Reshaping a nanobody against a cupin protein

The target is a cupin type-2 domain-containing protein from Actinomycetota: MTDSGPWTVRNLREIDDAAAGHGFGEIQEARFASKELEATRTGLSLQRIKPDRSSAFAHRHREAEEIYVVLSGSGHAHLDGETIELRPLDALRVAPAVVRSFAAGPDGLELLALGAAHPGDAELIPPAG

The starting binder is a nanobody: QVQLQESGGGSVQAGGSLKLSCAASGRSISDYAVGWFRQAPGQDREFVATIFKDGGTNYADSVKGRFTISRDNAKNTGYLQMNSLKPEDTAVYYCAALRLSYFGTPELLAYWGQGTQVTVSS

Structure prediction before any mutation:
């Protein structure tokens, strides 16, 4: 860990895309900011589902609530079998146990994802389909 | 850190079958979902199948009904049974151990094997 003062500034688009390294670059981008910001209590990522694509997996948590904010584009969330349409500046709160995944419309879907830090809290789930 | 070794690749005639194995070491494979991916020359790596920790599975549409993913946690090994093979299934096949790393938002972590060549001749 390098020096961290009481604040950190990073541009999220300048953080490396982790999805490309995991073979999912045709589907999505994922930029995970918490370590770059040296955050200890809050998680943040910038995620994008590419036009007309869907998340490669779903997930849920034991403890953490997550909030998603749509920055651009359109699409929908799949939440425990329900479909919720999304548009810019929608904010979506998802309780821990809800299985969630996303699908993008023709312009893609770009989201911030935020949650409290809970190590080891998440579970991979098959996507809804 | 988990390490993966694929085996079982080779050449086969169209309509034939192969079974790939993915032997894990260093960590128990029971802590991971196991995935198979493939990459043909000049193409991006493509998802094939995943078997999750709970036994649930997901398949790419192009292989559904022909391929079966399985795992044997006691042998620390994942498998891909490939039936009714077609020339378009020709690729290097990679297994991956997949898990979420979580700090406020989940991050997919993938640990890759070296790949095994599958060639299907018409």
């Amino acid at each position: 860990m390098t020096d961290s003062g009481p604040w950190t500034v990073r541009n999220l688009r300048e953080i490396d895309d982790a999805a490309a390294g995991h073979g999912f670059g045709e589907i999505q981008e994922a930029r995970f900011a918490s370590k770059e910001l040296e955050a200890t209590r809050t998680g943040l990522s910038l995620q994008r589902i590419k036009p007309d694509r869907s998340s490669a997996f779903a997930h849920r948590h034991r403890e953490a609530e997550e909030i998603y904010v749509v920055l651009s584009g359109s699409g929908h969330a799949h939440l425990d079998g329900e479909t919720i349409e999304l548009r810019p500046l929608d904010a979506l709160r998802v309780a821990p146990a809800v299985v969630r995944s996303f699908a993008a419309g023709p312009d893609g879907l770009e989201l911030l994802a935020l949650g409290a830090a809970h190590p080891g809290d998440a579970e991979l789930i098959p996507p809804a389909g | 850190q988990v390490q993966l070794q694929e085996s079982g690749g080779g050449s086969v005639q169209a309509g034939g079958s192969l079974k790939l194995s993915c032997a894990a070491s260093g960590r128990s494979i029971s802590d991971y979902a196991v995935g198979w991916f493939r990459q043909a020359p000049g193409q991006d790596r493509e998802f094939v199948a995943t078997i999750f920790k709970d036994g649930g599975t997901n398949y790419a549409d192009s292989v559904k009904g022909r391929f079966t993913i399985s795992r044997d946690n006691a042998k620390n090994t994942g498998y891909l049974q490939m039936n009714s093979l077609k020339p378009e299934d020709t690729a290097v096949y990679y297994c991956a151990a997949l898990r979420l790393s979580y700090f406020g938002t989940p991050e997919l972590l993938a640990y890759w094997g070296q790949g095994t060549q599958v060639t299907v001749s018409s």

Residues are numbered sequentially along each chain, not by an antibody scheme. All structures and binding changes here are computed, not measured.

The nanobody binds mainly through its CDR3 loop, where Leu100 and Leu108 both rest against the target's Phe57 and Leu124. In CDR2, Phe52 lies along the target's Leu124 to Pro126, while framework residues meet the target's His22 and Phe24.

Suppose Asp54Lys and Phe103Asp are introduced into the binder. What happens to binding? Asp54 in CDR2 has no steady partner, and Phe103 in CDR3 touches the target's Ser34, Ala39, Thr40 and Ala117.

Prediction: It likely improves, and this candidate becomes the working design. Lys54 forms a salt bridge with the target's Glu123, despite the target's Arg60 nearby, and Asp103 hydrogen-bonds to the target's Ser34. Either mutation could be responsible.

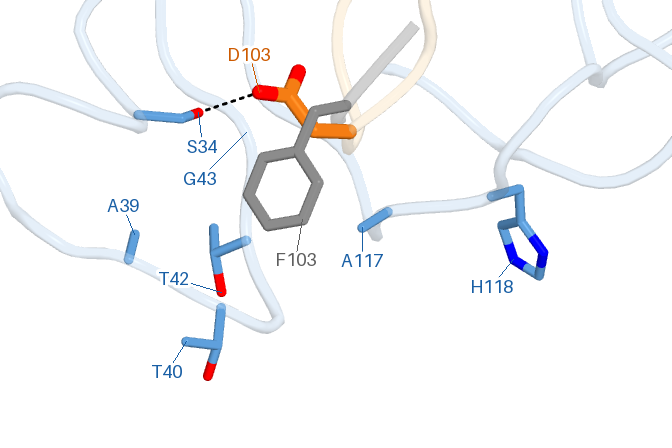
Phe103Asp near the target's Ser34, Ala39 and Ala117, with the old side chain gray, the new one orange and the target blue. Each close-up shows one of several predicted models, with close polar atoms joined by dashes; only those that persist from model to model count as bonds in the text.

Is the Asn58Tyr, Leu98Phe candidate predicted to bind more tightly than the working design? Asn58 in CDR2 hydrogen-bonds to the target's Ala56 backbone and touches its Pro127. Leu98 in CDR3 meets the target's Phe57.

Prediction: No, less tightly. Phe98 adds contact with the target's Phe24, but Tyr58 loses the hydrogen bond, which may outweigh the extra packing.

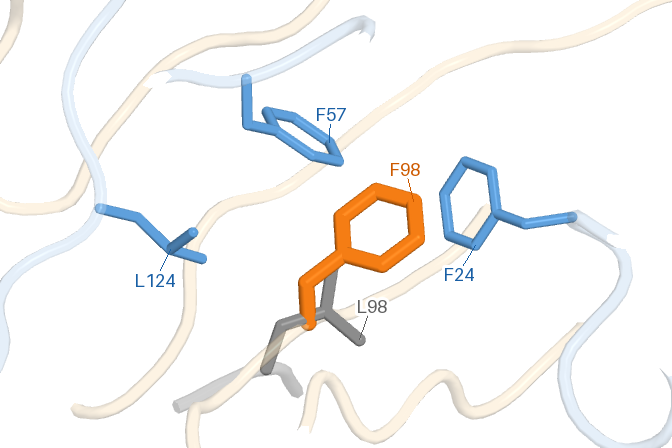
Leu98Phe beside the target's Phe24, Phe57 and Leu124.

What is the net effect of Lys54Asn and Asp103Ser, which replace the residues bonded to the target's Glu123 and Ser34?

Prediction: Essentially none, so the working design stands. Asn54 rests on the target's Pro126, and Ser103 grazes its Ala117 and His118. Both polar bonds seem dispensable, so the earlier gain may have come from removing Asp54 or Phe103.

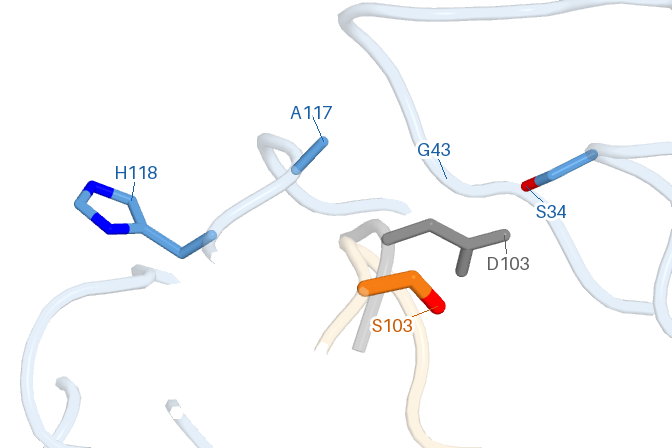
Asp103Ser with the target's Ser34, Ala117 and His118.

Next come Leu100Pro and Asp103Leu. Leu100 touches the target's His59 and Ala122 to Leu124, and Asp103 bonds to its Ser34. What happens to binding?

Prediction: It decreases. The binder shifts, with Leu103 lodging around the target's Leu44 and Leu114, and Pro100 losing the target's His59 and Glu123. Proline may cover this patch poorly or distort the loop.

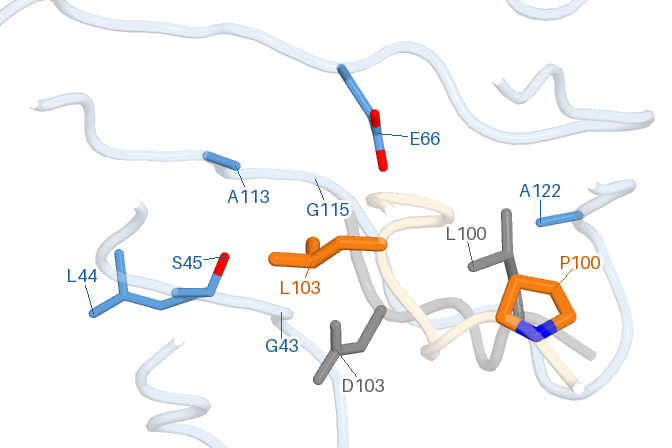
Asp103Leu and Leu100Pro near the target's Leu44, Ala113 and Ala122, with the old binder overlaid on the new pose.

Do Lys54Ser and Asp103Ser affect binding? Again, the outgoing side chains pair with the target's Glu123 and Ser34.

Prediction: They don't appear to, and neither is kept. Ser54 only brushes the target's Pro126, and Ser103 the area around its Ser34. Small polar residues seem to serve as well as the charged pair.

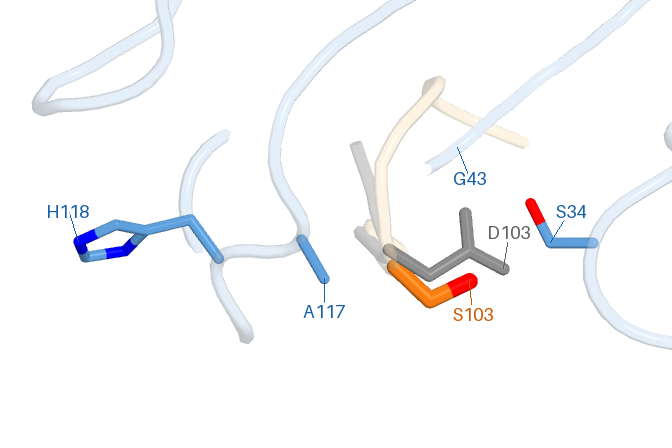
Asp103Ser among the target's Ser34, Gly43 and Ala117.

Do Tyr102Pro and Leu108Gly in CDR3 hurt binding? Tyr102 lies on the target's Pro119 and Gly120. Leu108 nestles among the target's His22, Phe24, Phe57 and Leu124, its backbone hydrogen-bonded to that histidine.

Prediction: Yes, severely. The binder can no longer be placed reliably. Glycine plausibly empties a hydrophobic site, while proline may force an unsuitable loop shape.

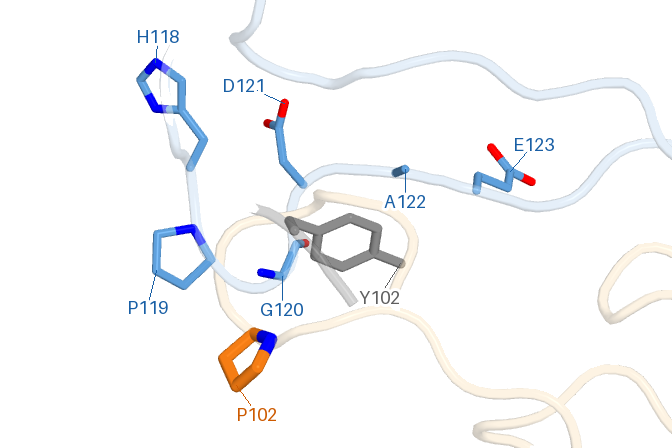
Tyr102Pro overlaid on the earlier pose, near the target's Pro119 and Gly120.

Suppose CDR3 receives Pro106Ala and Ala110Gln. How does binding respond? Pro106 touches the target's His59 and His61, while Ala110 just reaches its His22.

Prediction: It likely improves, and both mutations are carried forward. Ala106 still meets the target's His59, and Gln110 hydrogen-bonds to its His22 backbone. The longer polar side chain, a less constrained loop, or both may help.

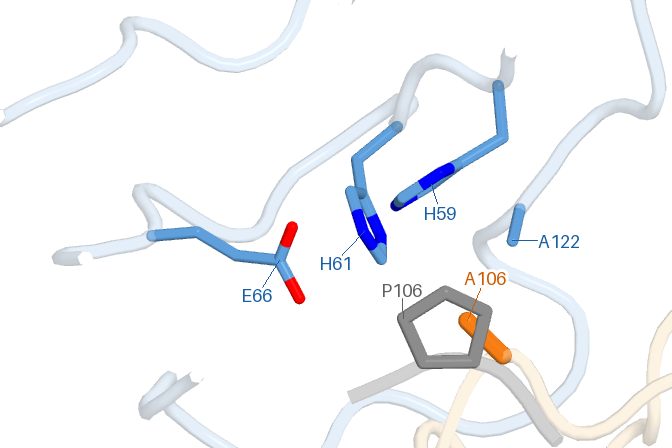
Pro106Ala beside the target's His59 and His61.

Is the Leu98Ile, Leu100Phe candidate expected to bind more tightly than the working design? Leu98 now skims the target's Leu124, and Leu100 contacts its Phe57, His59 and Ala122 to Leu124.

Prediction: Yes, more tightly, and both mutations stay. Ile98 settles against the target's Leu124, while Phe100 keeps leucine's partners. The larger ring may fill this partly aromatic patch better, though its share cannot be separated from that of Ile98.

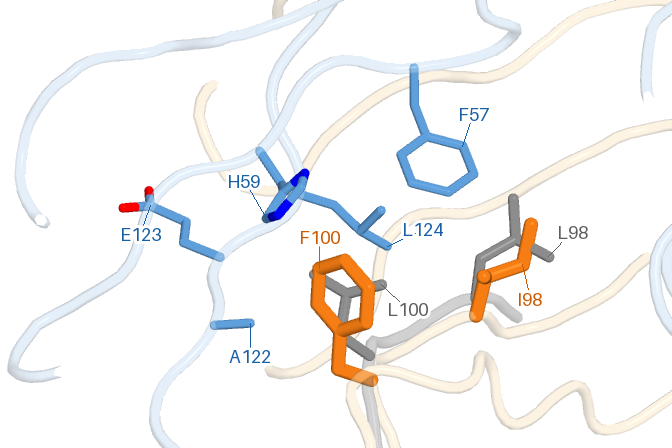
Leu100Phe and Leu98Ile with the target's Phe57, His59 and Leu124.

What is the net effect of Arg99His and Gly104Asp in CDR3? Arg99 lightly touches the target's Leu124, and Gly104 grazes its Ala117 to Pro119.

Prediction: A large loss in binding. His99 keeps the same faint contact, and Asp104 brushes the target's Phe32 and Ser34. These contacts don't explain the drop, though the loop may need glycine's flexibility.

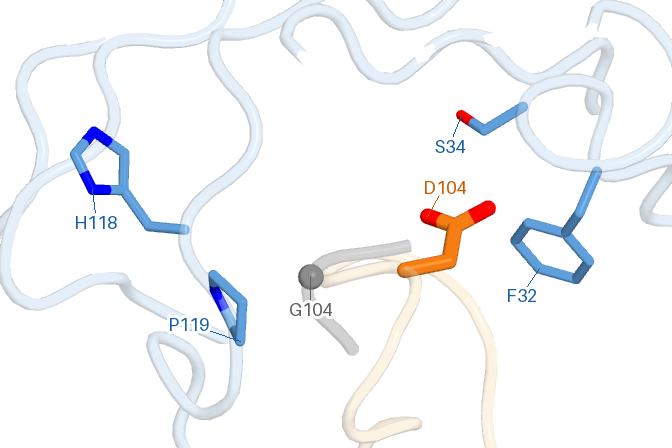
Gly104Asp near the target's Phe32, Ser34 and Pro119.

Now take Leu108Pro and Gln110Leu. Both outgoing residues hydrogen-bond to the target's His22, and Leu108 also contacts its Phe24, Phe57 and Leu124. What happens to binding?

Prediction: It decreases. Pro108 touches only the target's Phe32, and Leu110 leans on its His22. Losing both hydrogen bonds and the hydrophobic packing of Leu108 is the likely cost.

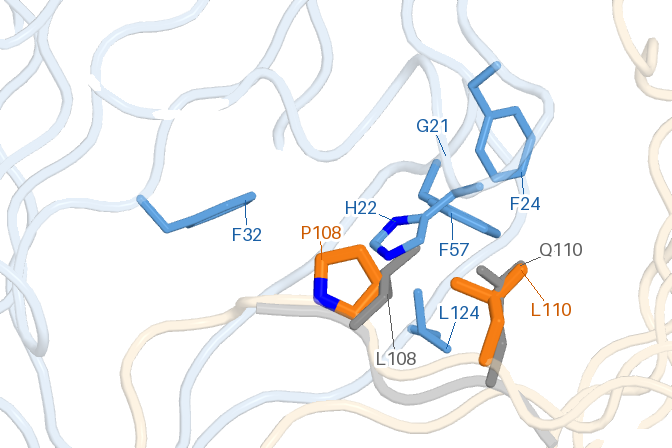
Leu108Pro and Gln110Leu with the target's His22, Phe24 and Phe32.

Do Phe52Tyr and Asn58Leu affect binding? Phe52 covers the target's Phe57 and Leu124 to Pro127, while Asn58 bonds to its Ala56 backbone.

Prediction: They seem to: binding weakens sharply. Tyr52 takes over the bond to the target's Ala56 but loses its Phe57, and Leu58 touches its Ala56 and Pro127. Swapping polar and nonpolar roles may fit poorly, though such modest contact changes hardly explain so large a loss.

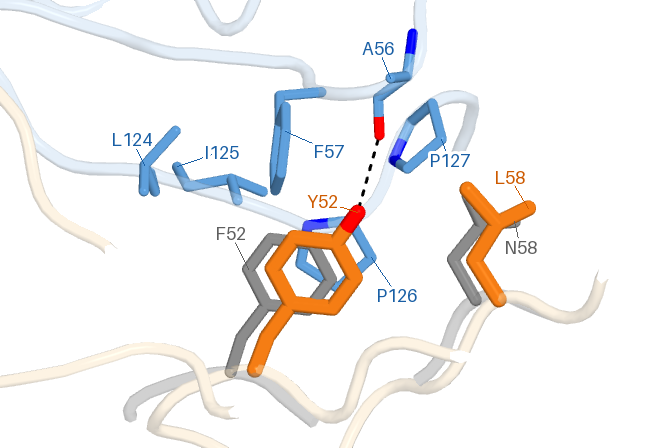
Phe52Tyr and Asn58Leu near the target's Ala56, Phe57 and Pro127.

Do Phe100Leu and Thr105Ile in CDR3 hurt binding? Phe100 sits against the target's Phe57, His59 and Ala122 to Leu124, and Thr105 skims its Phe32 and Ser34.

Prediction: Yes, they do. Leu100 keeps the same partners, and Ile105 gains others, including the target's Leu44 and Leu114, while the binder's Tyr102 leaves the target's Pro119 and Gly120. The missing ring or the rearranged loop may be to blame.

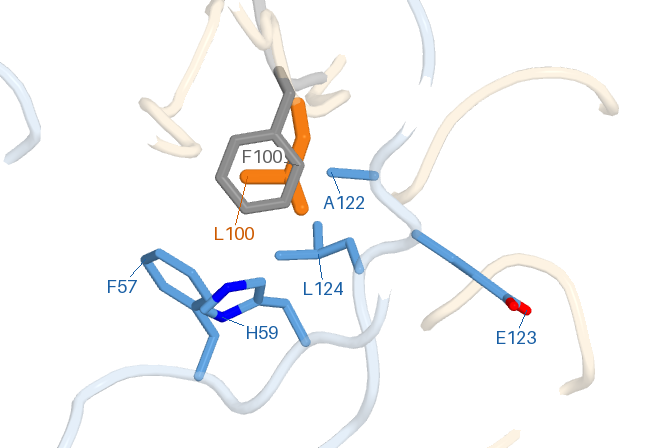
Phe100Leu beside the target's Phe57, His59 and Leu124.

Suppose Phe100Val and Glu107Ile are introduced in CDR3. What becomes of binding? Phe100 occupies the patch just described, and Glu107 rests on the target's Phe32.

Prediction: It probably weakens greatly. The binder shifts, and Val100 retains only the target's Leu124. Ile107 meets the target's His59 and Leu124, and its backbone bonds to the target's Gln28. Valine may be too short for the patch, although Ile107 could also drive the shift.

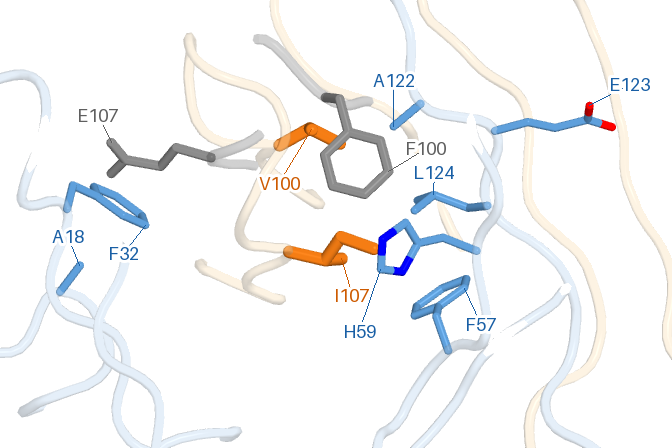
Phe100Val and Glu107Ile with the target's Phe32, His59 and Leu124.

Is the Tyr102Met, Gln110Ser candidate predicted to bind more tightly than the working design? Tyr102 touches the target's Pro119 and shares a backbone hydrogen bond with its Gly120. Gln110 bonds to the target's His22 backbone.

Prediction: No, about as tightly, so the working design is unchanged. Met102 preserves the backbone bond, which needs no aromatic ring, and Ser110 also bonds to the target's His22. Keeping these links probably suffices.

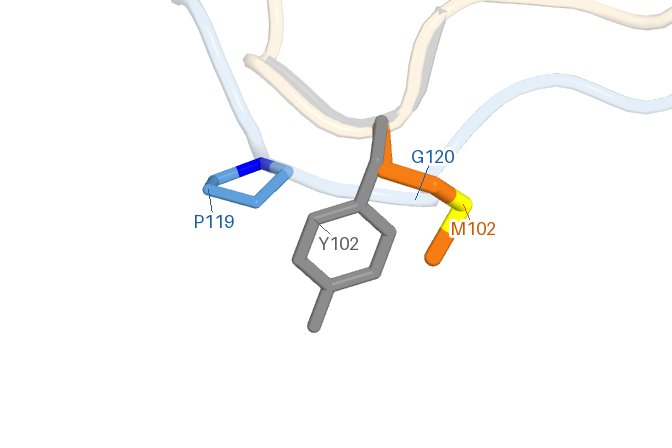
Tyr102Met beside the target's Pro119 and Gly120.

Consider Gly56Arg and Thr57Val in CDR2, where both outgoing residues only graze the target's Pro126. What happens to binding?

Prediction: It decreases steeply, and no dependable binding arrangement emerges. The faint original contacts don't account for this, but replacing glycine or removing threonine's hydroxyl may disturb the shape of CDR2.

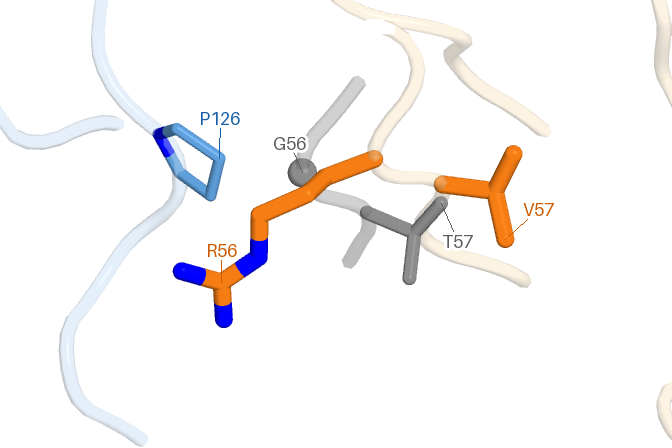
Gly56Arg and Thr57Val near the target's Pro126.

The best design carries Asp54Lys, Leu98Ile, Leu100Phe, Phe103Asp, Pro106Ala and Ala110Gln. It is predicted to bind far better than the starting nanobody, with moderate confidence in the modelled interface.

Its sequence is: QVQLQESGGGSVQAGGSLKLSCAASGRSISDYAVGWFRQAPGQDREFVATIFKKGGTNYADSVKGRFTISRDNAKNTGYLQMNSLKPEDTAVYYCAAIRFSYDGTAELLQYWGQGTQVTVSS

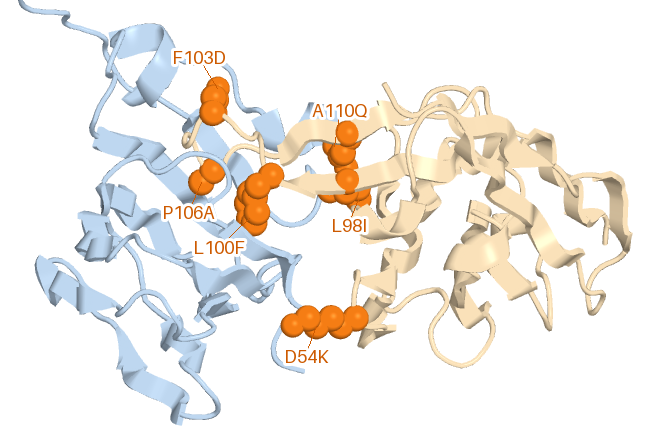
The final complex, with the target pale blue, the binder pale orange and the mutated side chains as orange spheres.

The predictions favor a binder that covers the target's Phe57 and Leu124 with large hydrophobic side chains: Phe52, Phe100 and Leu108, with Ile98 alongside. Around them, they favor hydrogen bonds from Asn58 to the target's Ala56, from the backbone at 102 to its Gly120, and from glutamine or serine at 110 to its His22. Binder positions 54 and 103 accept several polar residues, and alanine suits 106.

Because the mutations come in pairs, lessons about single positions remain inferences. Still, the predictions argue against proline or valine at binder position 100, proline or glycine at 108, and bulky replacements for Asn58. They also favor leaving the binder's Gly56, Thr57, Arg99 and Gly104 alone, however little these touch the target.